The site on this HicA family toxin, from a type II toxin-antitoxin system, posed a mixed chemical problem. Its strands carried arginines, histidines and a threonine alongside greasy isoleucines, and the helical surface next door was a similar patchwork. A nanobody had to cover the hydrophobic parts without burying polar groups unpaired. Every structure and change in binding described here came from computation, and none was measured at the bench.

Target sequence: MKIPRNIIGSQLATLLEVYGYKVTRQIGSHIRLTTQKNGDHHITIPLHKAIHIGTLNNILKAISDHLEIDKETLVDELFSAR

Starting nanobody: QVQLQESGGGLVQAGESLRLSCAASGGTFSIEEMGWFRQAPGKEREFVASILLRGGYTYAMDFVKGRFTISRDNSKNTLYLQMNSLKPEDTAVYYCAASSSVIDPLEEDIYDYWGQGTQVTVSS

Residues are numbered sequentially along each chain, not by an antibody scheme. In the starting model, the nanobody's CDR3 lay along the target's H42 to T44 strand, while CDR2 met the helical residues N58, K61 and H66. Each mutant was made from, and compared with, the best design so far, called the template. Replacements always refer to the nanobody.

The first mutant, E32K with L52R, was expected to be a much weaker binder. In the template, E32 of CDR1 had grazed the target's H41, and L52 of CDR2 had rested against N58. The mutant could not be placed reliably, so there were no new contacts to read. Both replacements added positive charge near a site already rich in it, making repulsion a plausible but unproven cause.

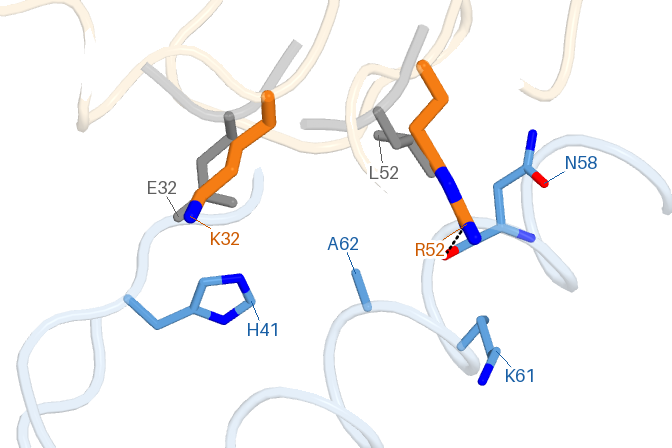
L52R and E32K near target residues H41, N58, K61 and A62, with old side chains in gray, new ones in orange and the target's residues in blue. In every panel, a dashed line is a polar contact in that particular model; the text goes by what most predictions agree on, which may be fewer bonds.

Pairing E32Y with S100R was predicted to be severely damaging, and the model settled on no dependable arrangement. The nanobody's S100, in CDR3, had hydrogen bonded to the target's R32, so an arginine there may have set like charges face to face. The tyrosine also removed an acid near target H41, and the two effects could not be separated.

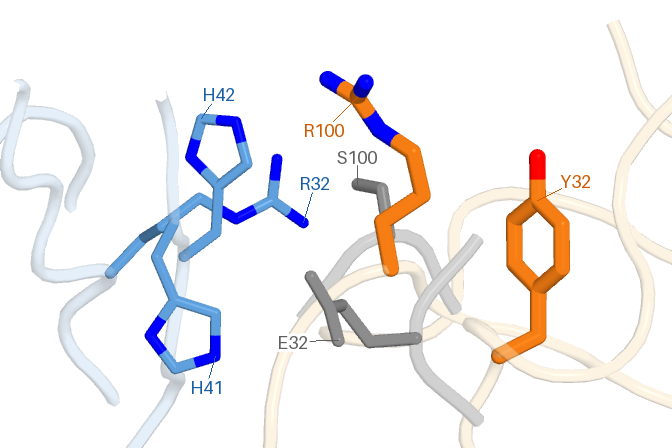
S100R and E32Y beside the target's R32, H41 and H42.

S101L, on its own, was expected to give a far weaker binder. This CDR3 serine had nestled against the target's H42 and I43 and hydrogen bonded to T44. Leucine is larger and has no hydroxyl, and with it the complex lost any well-defined pose. I inferred that the position needed a small polar group to sit so close to the strand.

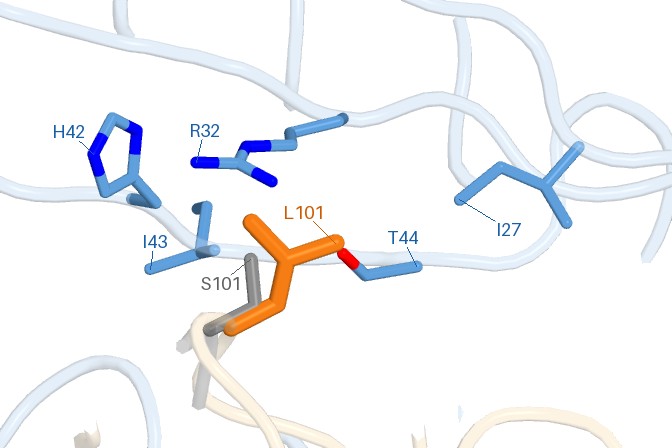
S101L laid onto the earlier design's pose, with target residues I27, R32, H42, I43 and T44.

The combination of S101L and I103Y was also predicted to be highly damaging. The nanobody's I103 had only brushed target T44 and T55, and the uncertain model gave no indication of where a tyrosine would go. Since S101L had done great harm alone, this showed only that the tyrosine did not rescue it.

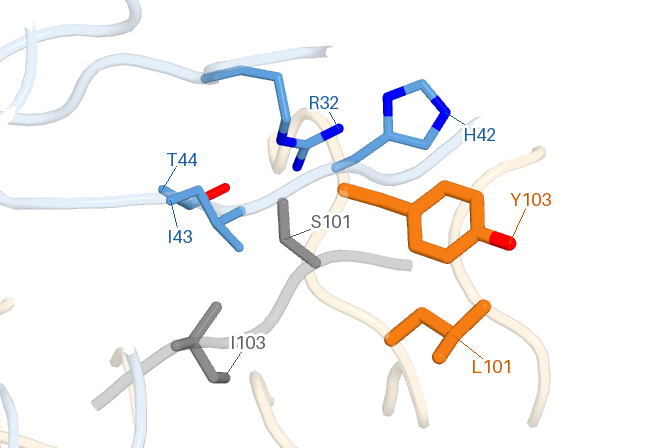
S101L and I103Y next to the target's R32, H42, I43 and T44.

With R54Q and V102M, the nanobody was expected to be a much weaker binder. Its R54, in CDR2, had lain against target H66 and hydrogen bonded to it. Its V102 had paired backbone to backbone with the target's H42 and T44, while the side chain fitted among I43, I59 and A62. No convincing complex emerged. Valine's short, branched shape favors strand geometry, and a long methionine may have suited that niche poorly, though losing the arginine could also have mattered.

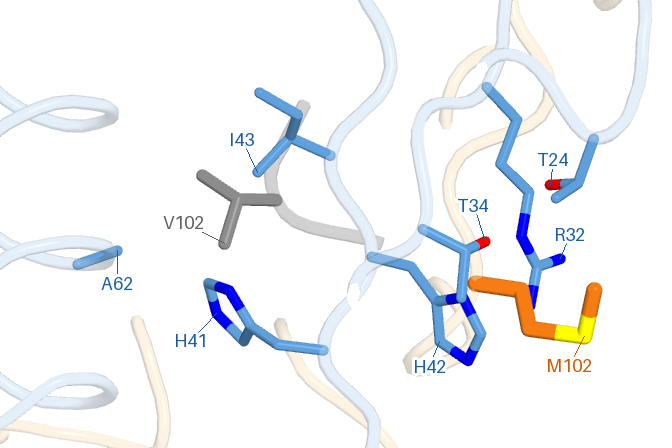
V102M laid onto the earlier design's pose, among target residues including H41, H42, I43 and A62.

A large penalty was predicted for S101D with E107K, which left the binding mode unresolved. Aspartate is polar, but it is bigger than serine and cannot donate the hydroxyl's hydrogen bond near target T44. Meanwhile the nanobody's E107, which had hydrogen bonded to target H30, had its charge reversed. Either replacement might have been enough.

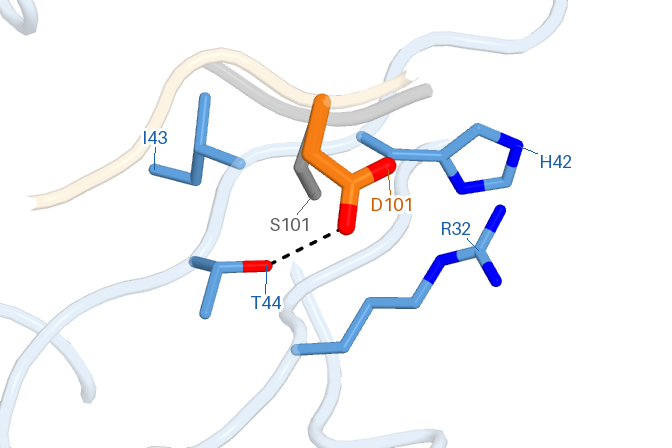
S101D against the target's R32, H42, I43 and T44.

The mutant carrying S101I and I103Y was expected to be a far weaker binder, again without a trustworthy pose. Isoleucine, like leucine, put hydrocarbon bulk where the serine had bonded to target T44, which fitted the same interpretation. The tyrosine's own effect remained unknown.

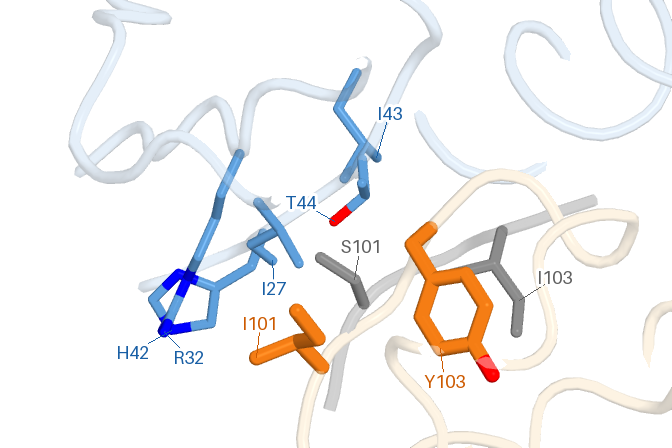
S101I and I103Y with target residues I27, R32, H42, I43 and T44.

L52F together with S100L was predicted to be advantageous, and this mutant became the template. Where the nanobody's L52 had covered only N58, the phenylalanine reached target K61 as well, a flat ring being well suited to lie along a lysine's hydrocarbon stem. L100 gave up the hydrogen bond to target R32 and made only glancing contact with H42.

Neighboring nanobody residues adjusted too. E32 gained a hydrogen bond to target H41, and R54 traded its bond to H66 for contact with A62 and D65, while Y57 left K61 and V102 left A62. The ring looked the likelier source of the gain, but it had not been tested alone.

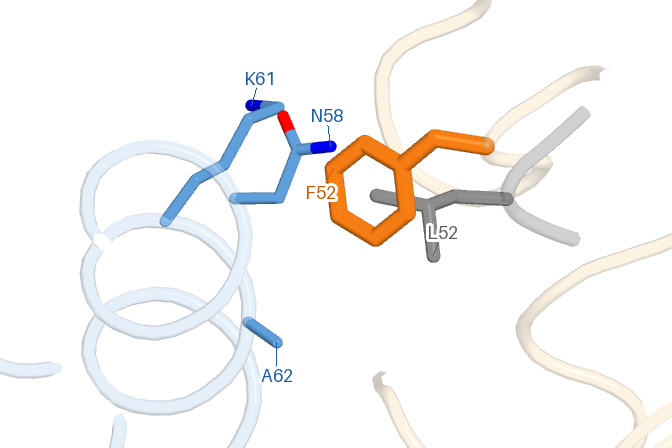
L52F beside the target's N58, K61 and A62.

E32R with I110V was predicted to be strongly damaging. The arginine lost the glutamate's hydrogen bond to target H41 and merely skimmed D40 and H41. In CDR3, I110 had spanned the target's I27, H30 and T44, and the shorter valine no longer reached I27. Elsewhere, the nanobody's R54 came off A62 and V102 off N58, and contacts regained by Y57, V102 and D104 evidently did not compensate. Each replacement removed an interaction, so neither could take all the blame.

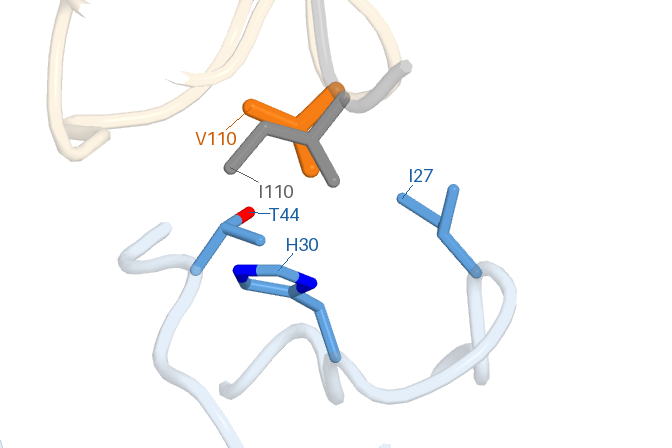
I110V with target residues I27, H30 and T44.

D109E was predicted to be tolerated, with essentially no change, and the template was kept. The aspartate in CDR3 had been at the fringe of target I27, and the glutamate was at the fringe of both I27 and H30. Lengthening a peripheral acid apparently added nothing of substance.

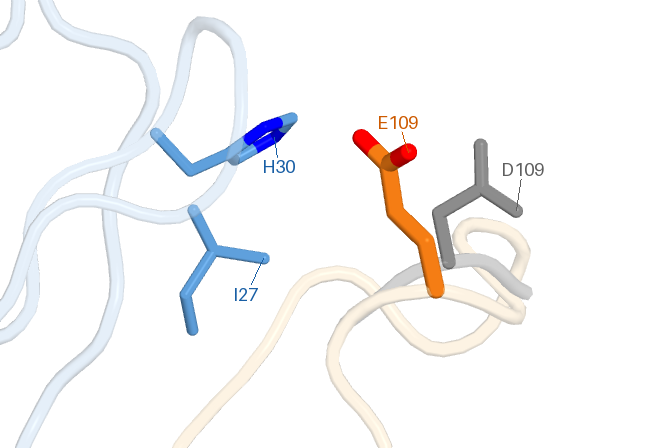
D109E near the target's I27 and H30.

Combining R54N and V102Y was expected to produce a much weaker binder, and no reliable placement was found. Asparagine was probably too short to follow the arginine across target A62 and D65. Tyrosine was probably too large for the valine's niche among target I43, N58 and I59, where crowding would threaten the backbone pairing. As before, these two positions had changed together.

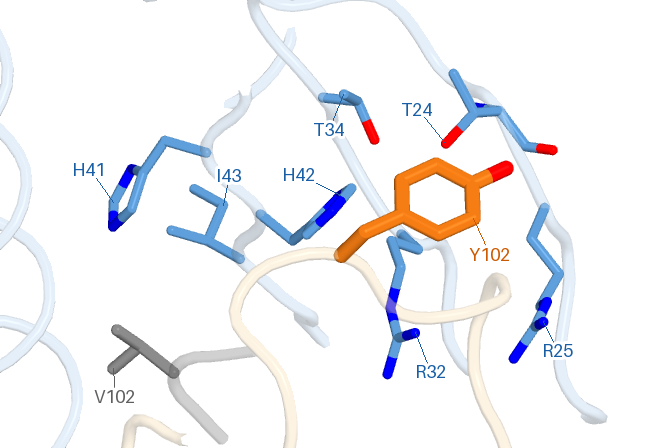
V102Y laid onto the earlier design's pose, among target residues including R32, H41, H42 and I43.

The mutant with Y57A and L100I was expected to be a stronger binder and took over as the template. Isoleucine settled against the target's H42, which leucine had only grazed, perhaps because branching nearer the backbone put carbon where the histidine ring could meet it. In CDR2, tyrosine and alanine alike made only marginal contact with target N58, so the large ring seemed dispensable. The contacts pointed toward position 100, without excluding a contribution from the alanine.

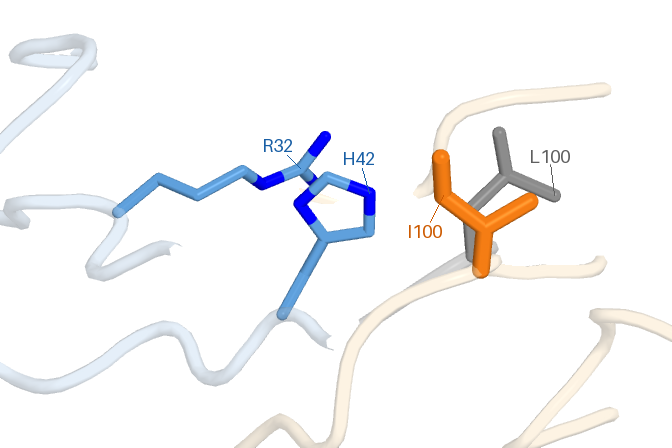
L100I beside the target's R32 and H42.

The single replacement S101V was predicted to be very damaging. In the template, the serine had hydrogen bonded to the target's backbone along H42 to T44, as well as to T44 itself. Valine still touched these residues but made none of those bonds, and the neighboring V102 lost its backbone pairing with H42 and T44. New contacts from the nanobody's D104 and L106 to target H52, and from D104 to T55, did not make up for this. The serine appeared to hold CDR3 in register with the strand, consistent with every other mutant at this position.

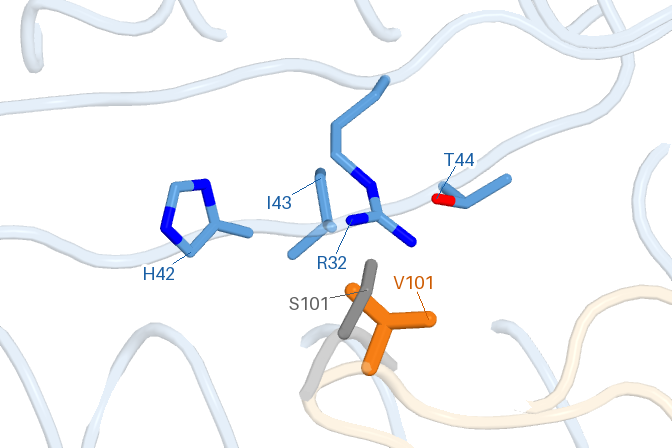
S101V against the target's R32, H42, I43 and T44.

R54F with D109M was expected to make a far weaker binder, and its position on the target was uncertain. By then the nanobody's R54 lay along target K61, A62 and D65 and formed a salt bridge with D65, which phenylalanine could not reproduce. D109 had scarcely met target I27, making the arginine the more obvious suspect, although removing an acid near this basic surface might also have been costly.

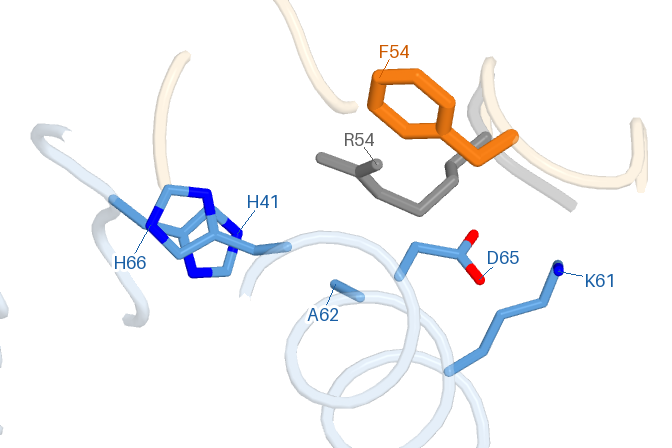
R54F laid onto the earlier design's pose, with target residues H41, K61, A62, D65 and H66.

L106R was predicted to be advantageous and was carried into the template. The leucine in CDR3 had no persistent contact with the target, whereas the arginine lay against H52 in a target loop. Arginine has a long reach and a flat guanidinium group that can stack on a histidine ring, which may explain the gain. Added positive charge was thus not unfavorable everywhere.

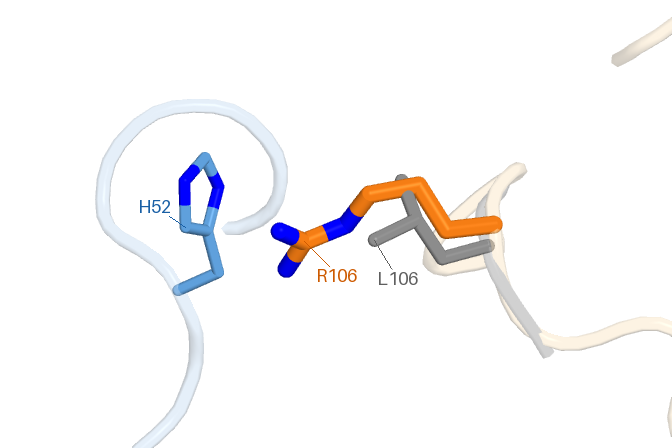
L106R next to the target's H52.

With F52L and I100Q, the nanobody was expected to be a weaker binder. Its F52 had covered the target's N58, K61 and A62, and leucine retreated to N58 alone. Glutamine only brushed target R32 and H42, giving up isoleucine's close fit to the latter. The bond from nanobody E32 to H41 and the contacts of R54 with A62 and D65 also vanished. These had first appeared along with F52, suggesting that the ring helped seat its neighbors, though position 100 changed on both occasions.

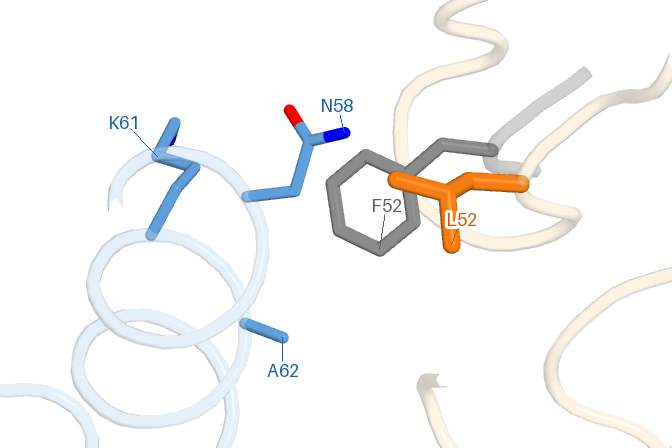
F52L beside the target's N58, K61 and A62.

I100L with I110L was predicted to be tolerated, about level with the template, which stayed in place. L110 kept the contacts with target I27, H30 and T44, including the one valine had missed, while L100 again only grazed H42. Unless L110 offset a loss, isoleucine's edge at position 100 was small, a reason not to credit it with the whole earlier gain.

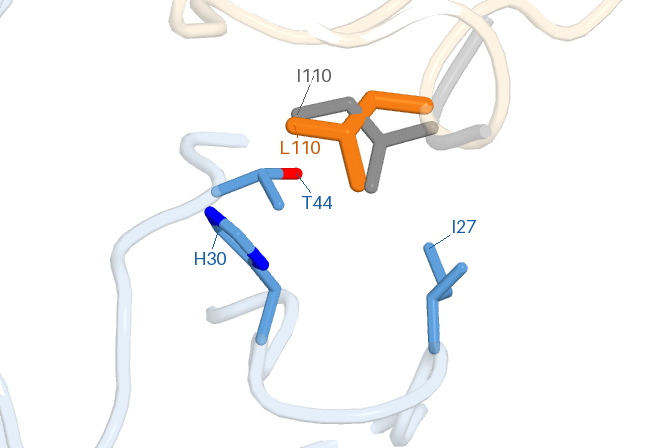
I110L with target residues I27, H30 and T44.

The best design overall carried L52F, Y57A, S100I and L106R. It was expected to be a much stronger binder than the starting nanobody, and its interface was modelled with confidence.

Final nanobody: QVQLQESGGGLVQAGESLRLSCAASGGTFSIEEMGWFRQAPGKEREFVASIFLRGGATYAMDFVKGRFTISRDNSKNTLYLQMNSLKPEDTAVYYCAASISVIDPREEDIYDYWGQGTQVTVSS

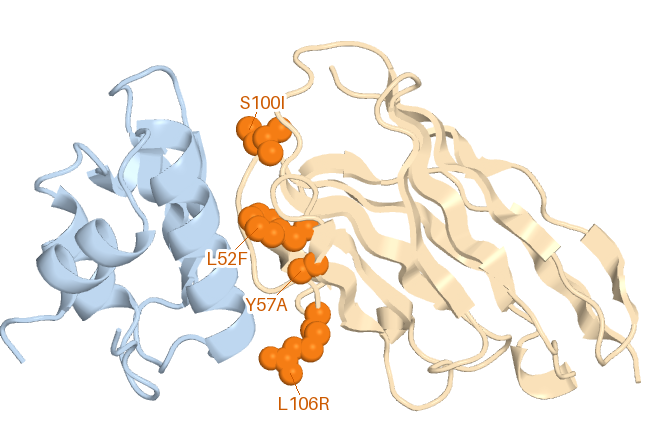
The whole final complex, with the target in pale blue, the nanobody in pale orange and the side chains that differ from the start as orange spheres.

Taken together, the predictions favored a binder whose CDR3 paired with the target's H42 to T44 strand, using serine at 101 for hydrogen bonds and a compact valine at 102 against I43 and I59. Around that core they favored isoleucine or leucine at 100 beside H42, either of those at 110 to reach I27, and arginine at 106 against H52. In the final model, the nanobody's E107 also met target H30, and D112 formed salt bridges with target R25 and R32. On the helical side, the preferred designs had an aromatic ring at 52 over N58, K61 and A62 and an arginine at 54 near D65, with only alanine at 57. Glutamate at nanobody position 32 suited target H41.

The clearest thing to avoid was a larger or hydrophobic side chain in place of S101. Enlarging V102, replacing R54 or E32, shortening I110, and placing positive charge at 52, 100 or 107 were also predicted to weaken binding, though each was seen only alongside another replacement.